# Design review: a nanobody against an Actinomycetes RidA family protein

The target is a RidA family protein from Actinomycetes.

Target sequence: MRAKFDHSGAPSPCQPLPPLPLGPYSPTVTAGGFVFVSAQAGVDPVTGEVPSGGFDQECKQAFVNLLQAVASAGASARDVVKATVLFSDAEDFPTVNAVFAEFFPDHPPARTAAVVQLMGDKRIAVDAIAVASGDATT

Starting nanobody, numbered sequentially rather than by an antibody scheme: QVQLVESGGGLVQPGGRLRLSCAASGFTDIIYKMQWYRQSPGTERELVAAIDLIFDRTDYGDSVKGRFTISRDNAKTTVYLEMNSLKPEDTATYYCSASTFDKEYWGRGTQVTVSS

Predicted starting complex, target first:
């Protein structure tokens, strides 16, 4: 079943599922009152490929995948207290900042942002730590 | 308090046009998609149109392609459904929905009636 956070254009029931892992790790781990979210690449969760349209689209996709994983563990963007943004080209930093502000507009988490070499054709990866909320937000 | 408020429904003659609006307020999480559904008595609720607010991609049900257009305002808090070339079979209650990453929200609906 496709996760409801995909952007295929077909509406689906509102059932958050984590993105499928791309290797030997858990998408999320809840421990000690926190949710630890594995780094999410900017790939289409159905095809596993970087979307067309350049870095802006890949960057947005990474944050969509991140918040889908956060939601699958019962937390929301507001519960995120730390984010790590790894990207491959320093000239993309203004785009990273603009997209970050779009997804964390009010109470941005603490952040590490670094330029690193990433695997394959990926230009961004984002992980997060959230406070576990225990139940659905109300 | 989260609210979705539809407006713009009414009675219109075949071939006519209407514009529906859905205003979202009170959301504390990002809305990534908004949609219009419709339902006539005795039928299943069907998708009319959807807009992805992150990527600005749209999708339409087969029965309305080419006649209906979904759009949004710059603030991404209101979506519109422009309905042209209306037919009696478009008669239904039209519902707005909004998706955050963890929940889907629904409006109360607005009635559209296409009749001579």
């Amino acid at each position: 079943m496709r996760a409801k956070f995909d952007h295929s254009g077909a509406p689906s029931p509102c059932q958050p599922l984590p993105p499928l892992p791309l290797g030997p790790y858990s998408p999320t781990v809840t421990a000690g009152g926190f949710v630890f979210v594995s780094a999410q690449a900017g790939v289409d969760p159905v095809t596993g490929e970087v979307p067309s349209g350049g870095f802006d689209q890949e960057c947005k996709q990474a944050f969509v995948n991140l918040l889908q994983a956060v939601a699958s563990a019962g937390a929301s963007a507001r519960d995120v207290v730390k984010a790590t943004v790894l990207f491959s080209d320093a000239e993309d930093f203004p785009t990273v900042n603009a997209v970050f502000a779009e997804f964390f507009p009010d109470h941005p988490p603490a952040r590490t942002a670094a330029v690193v070499q990433l695997m394959g054709d990926k230009r961004i990866a984002v992980d997060a730590i959230a406070v576990a909320s225990g139940d659905a937000t109300t | 308090q989260v609210q979705l408020v539809e407006s713009g429904g009414g009675l219109v003659q075949p071939g006519g046009r209407l514009r529906l609006s859905c205003a979202a307020s009170g959301f504390t999480d990002i809305i990534y998609k908004m949609q219009w559904y419709r339902q006539s008595p005795g039928t299943e609720r069907e998708l009319v149109a959807a807009i992805d607010l992150i990527f600005d991609r749209t999708d339409y049900g087969d029965s309305v392609k080419g006649r209906f257009t979904i759009s949004r305002d710059n603030a991404k808090t209101t979506v519109y459904l422009e309905m042209n070339s209306l037919k009696p079979e478009d008669t239904a209650t039209y519902y707005c929905s909004a998706s955050t990453f963890d929940k889907e929200y629904w409006g109360r609906g607005t009635q559209v009636t296409v009749s001579s």

All structures and binding changes here are computed predictions, unconfirmed by experiment.

## F101L

F101L, in the binder's CDR3, is predicted to weaken binding greatly relative to the starting design, which serves as the template. F101 rests against the target's helical residues V64, L67 and F103, whereas the mutant has no reliable placement. Leucine is also hydrophobic, so the patch probably needs the ring's size or flat shape.

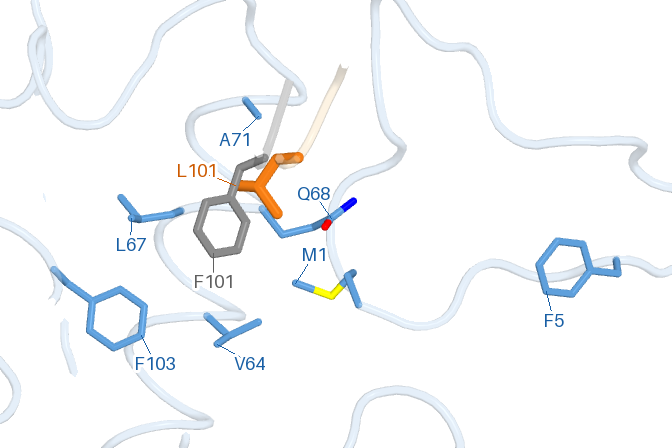
F101L with target V64, L67 and F103, showing the old side chain in gray, the new one in orange and target residues in blue. Here and below, any dashes link polar atoms that lie close in one sampled model; the discussion ignores those that don't recur across predictions.

## D52Q

Predicted affinity falls sharply with D52Q in CDR2. The binder's D52 has no lasting contact with the target, yet the mutant cannot be placed with confidence. The contacts do not explain the loss.

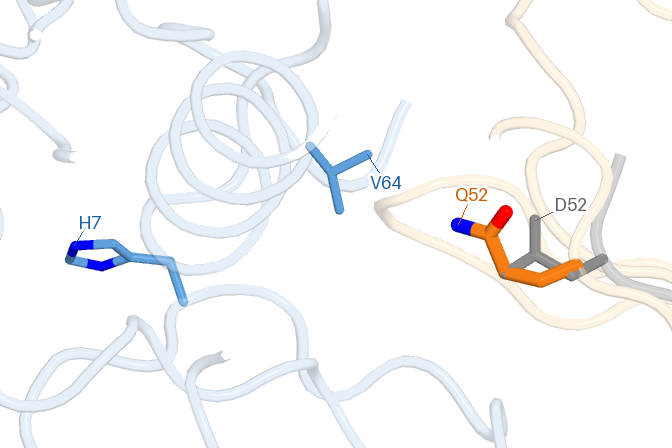
D52Q with target H7 and V64.

## F101Y

The replacement F101Y brings a large fall in predicted affinity. The ring's fit against target V64, L67 and F103 gives way to an uncertain complex. Tyrosine adds only a hydroxyl, which may be costly to bury on this nonpolar surface.

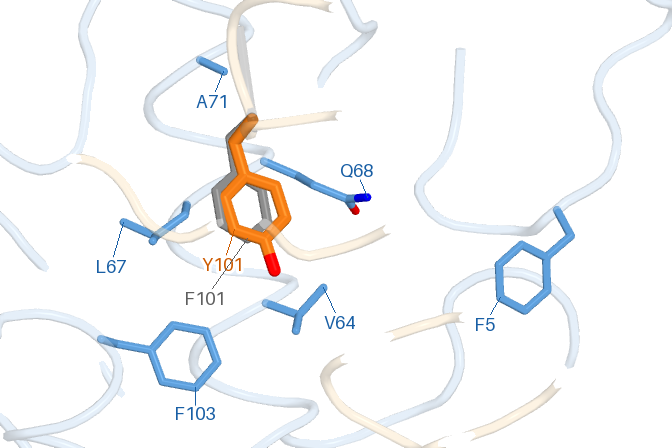
F101Y beside target V64, L67, Q68 and F103.

## F55Y

In CDR2, F55Y is predicted to weaken binding severely. The binder's F55 lies along target Q57, K60, Q61 and V64, while the mutant finds no convincing position. Although most of those neighbours have polar tips, the ring may sit on their hydrocarbon stems, where a hydroxyl would fit poorly.

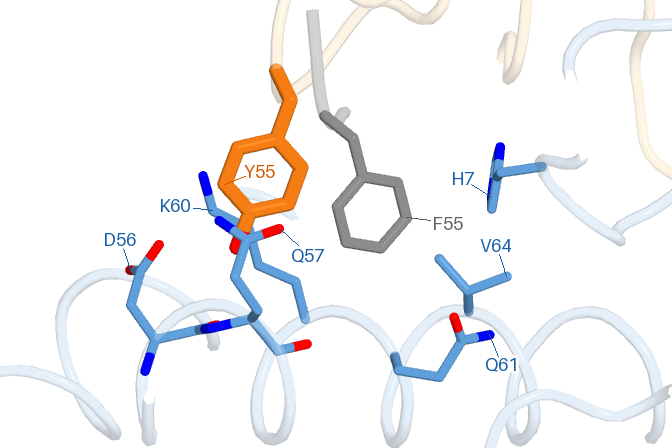
F55Y laid onto the template's pose, with target Q57, K60, Q61 and V64.

## D52S

With D52S, predicted affinity falls steeply. There is no steady target contact to lose here, but the binder's placement again becomes unreliable. Since a smaller and a longer side chain both fare badly, aspartate may help shape CDR2.

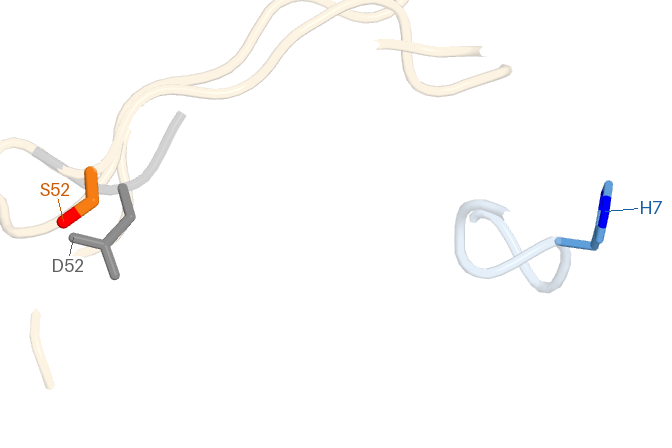
D52S with target H7.

## T28W/E104W

Together, T28W in CDR1 and E104W in CDR3 are predicted to weaken binding greatly. In the template, T28 leans on target R78 and E104 grazes target S12 and P13. The mutant has no well-defined binding mode. Either tryptophan could be too bulky, and their effects cannot be separated.

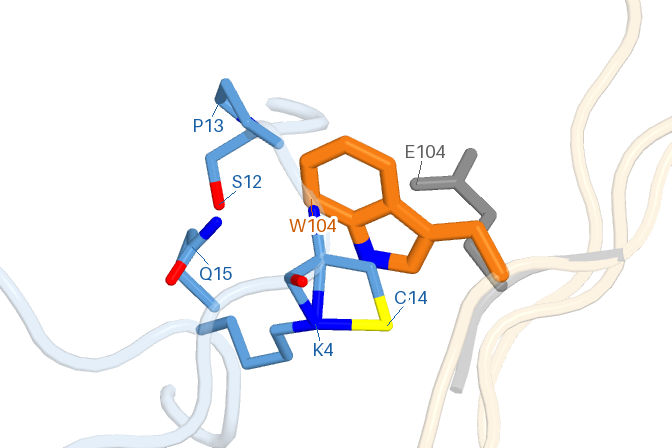
E104W laid onto the template's pose, with target S12, P13 and C14.

## D29Q

Predicted affinity falls far below the template's with D29Q in CDR1. The binder's D29 only brushes target S76, A77 and R78, yet glutamine leaves the complex poorly defined. A lost attraction between aspartate and the target's arginine is one possible cause.

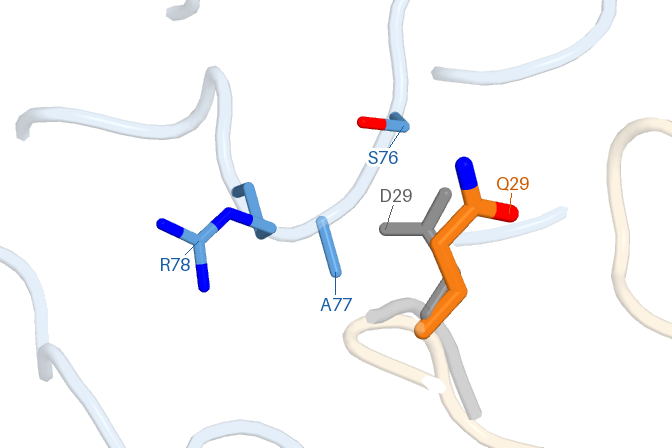
D29Q beside target S76, A77 and R78.

## I30S/D52K

The I30S/D52K mutant shows a large fall in predicted affinity. In the template, I30 of CDR1 nestles against target E102 and F103, and D52 has no regular partner. The mutant cannot be positioned reliably. Serine gives up nonpolar surface, but position 52 is already sensitive, so the loss cannot be assigned to I30S.

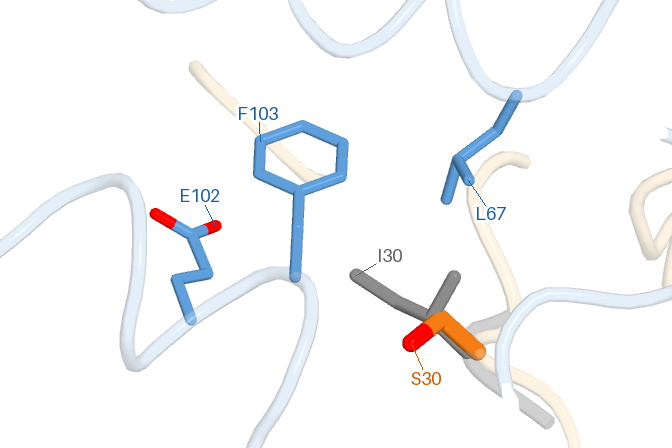
I30S laid onto the template's pose, with target L67, E102 and F103.

## K33V

K33V, in CDR1, leaves predicted affinity about level, and the template is retained. Neither lysine nor valine touches the target consistently. The binder shifts and its A50 meets target F5, without evident benefit.

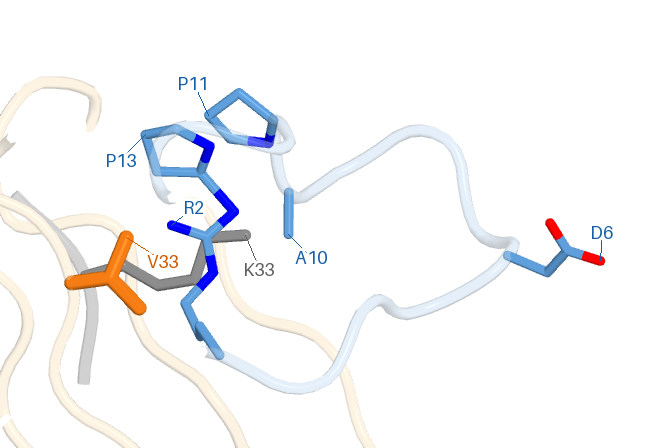
K33V with target R2, D6, A10, P11 and P13.

## D29V/D59N

D29V/D59N is predicted to weaken binding by a wide margin. The binder's D29 skims target S76, A77 and R78, and D59 in CDR2 has no stable contact. With both charges removed, no dependable complex emerges. This agrees with D29Q, though either replacement could be responsible.

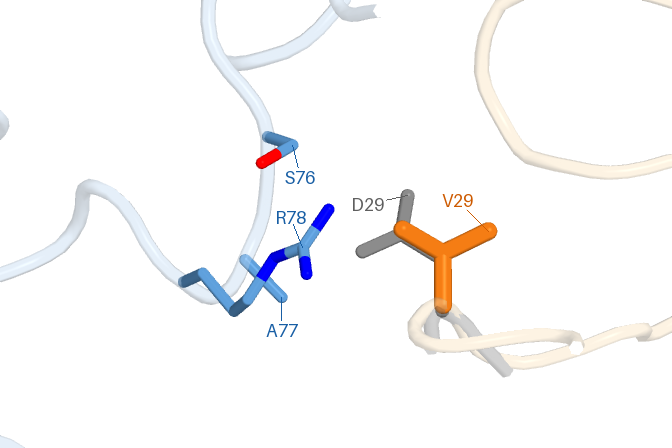
D29V laid onto the template's pose, with target S76, A77 and R78.

## D52N

Predicted affinity falls heavily with D52N. Once more, changing a residue with no persistent target contact leaves the binder's position in doubt. Asparagine nearly matches aspartate in shape, which suggests that the charge itself matters.

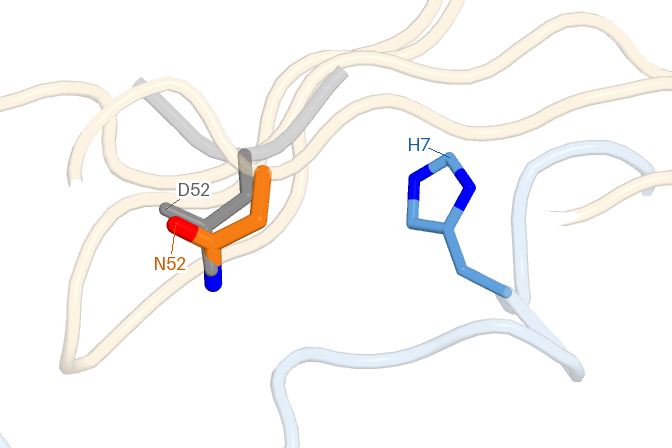
D52N with target H7.

## K33V/F101E

Combining K33V with F101E is predicted to weaken binding drastically. The binder's K33 has no firm contact to lose, but F101 covers target V64, L67 and F103, and the mutant has no credible fit. K33V alone is neutral, so the likely cause is a charged glutamate facing that hydrophobic patch.

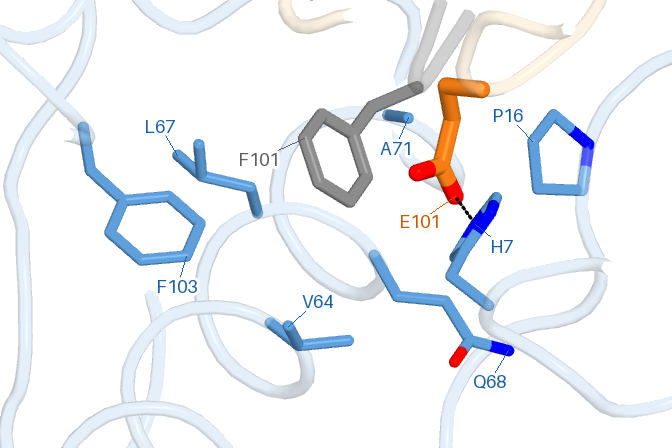
F101E beside target V64, L67 and F103.

## K33I

With K33I, predicted affinity rises, and this mutant becomes the template. Where lysine had no steady partner, isoleucine touches target A3. The binder also shifts, bringing its Y32 against target M1 and its D102 against target S76. Valine removes the same charge without a gain, so isoleucine's extra reach, or the shift that accompanies it, is the likelier explanation.

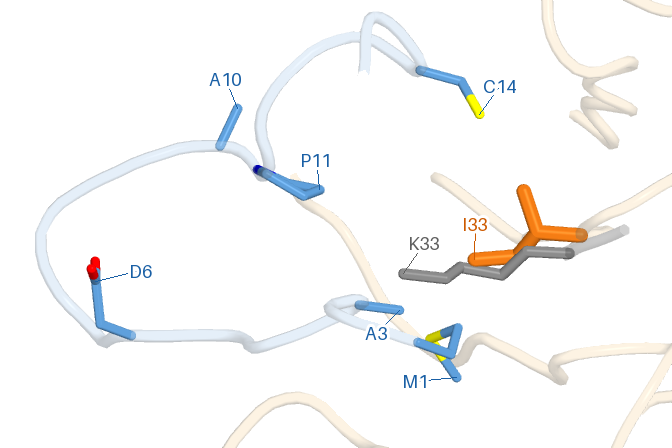
K33I with target M1, A3 and D6.

## E104Q

Added to the K33I template, E104Q leaves predicted affinity essentially unchanged and is not carried forward. Neither glutamate nor glutamine engages the target in this arrangement, so the charge at binder position 104 appears to matter little.

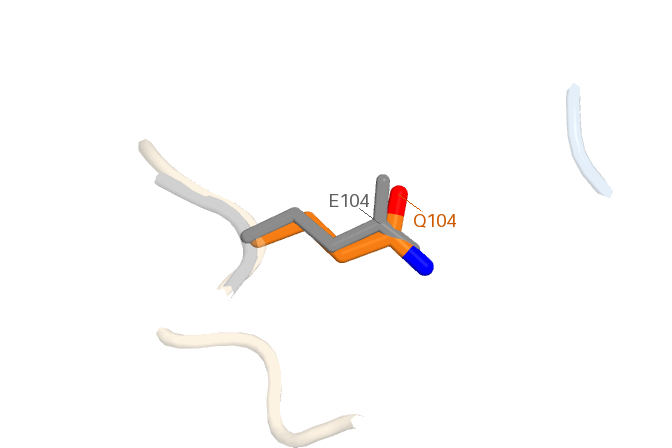
E104Q, with no target residue near enough to draw.

## Y32R/D102N

Y32R/D102N is predicted to strengthen binding over the K33I template, and both replacements are kept. In CDR1, Y32's contact with target M1 gives way to a hydrogen bond from R32 to target Q68. In CDR3, where D102 lay against target S76, N102 sits on target A71 and hydrogen-bonds to the backbone of target A75.

Both new side chains can donate hydrogen bonds, which plausibly suits a glutamine amide and an exposed backbone, but neither is tested alone. The binder shifts again: its I30 loses target E102, its I33 loses target A3, and its F101 loses target F103. The new interactions appear to outweigh these losses.

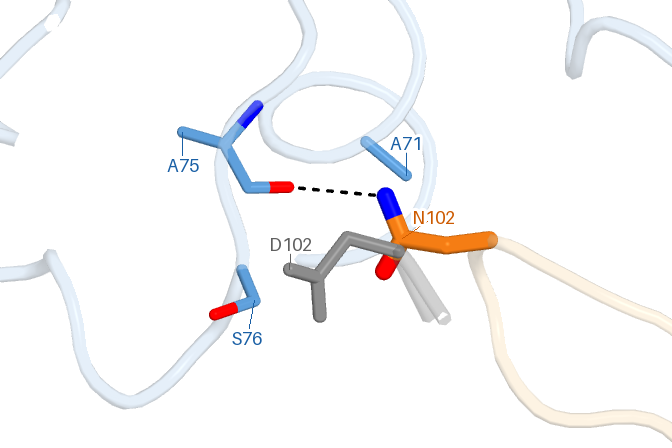
D102N beside target A71, A75 and S76.

## Y32R/K33I/D102N

The best design overall carries Y32R/K33I/D102N. Its predicted affinity is far above the starting design's, and its interface is modelled with moderate confidence.

Final sequence: QVQLVESGGGLVQPGGRLRLSCAASGFTDIIRIMQWYRQSPGTERELVAAIDLIFDRTDYGDSVKGRFTISRDNAKTTVYLEMNSLKPEDTATYYCSASTFNKEYWGRGTQVTVSS

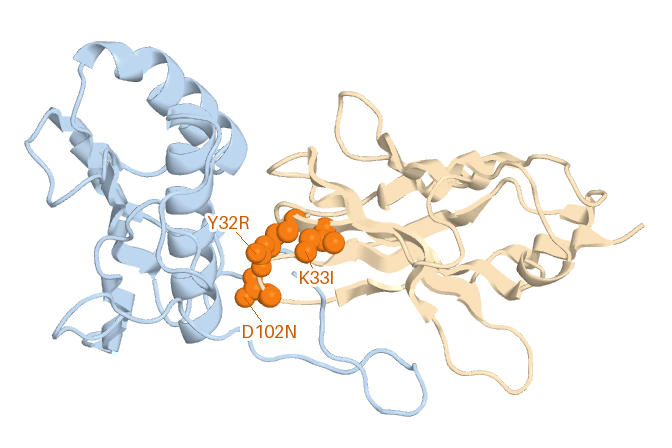
The whole final complex, with the target pale blue, the binder pale orange and the side chains of Y32R/K33I/D102N as orange spheres.

The predictions favor a hydrophobic core laid against the target's helices. The binder's F101 covers target V64, L67 and Q68, and its F55 covers target K60, Q61 and V64. Phenylalanine is preferred over every alternative tried at both. The binder's I54 meets target K60, V64 and F103, and its I30 also meets that phenylalanine. Nonpolar side chains seem apt there, although I54 is untested and I30 is never replaced alone.

Around the core, the predictions favor hydrogen-bonding side chains: binder T28 to target R78, R32 to target Q68, and N102 to the backbone of target A75. Isoleucine is the favored residue tried at binder position 33, although its direct contact does not persist in the final complex.

They argue against leucine, tyrosine or glutamate at binder position 101, tyrosine at 55, and paired tryptophans at 28 and 104. They also favor keeping the binder's D29 and D52: despite little or no target contact, every mutant that replaces either is predicted to bind far more weakly.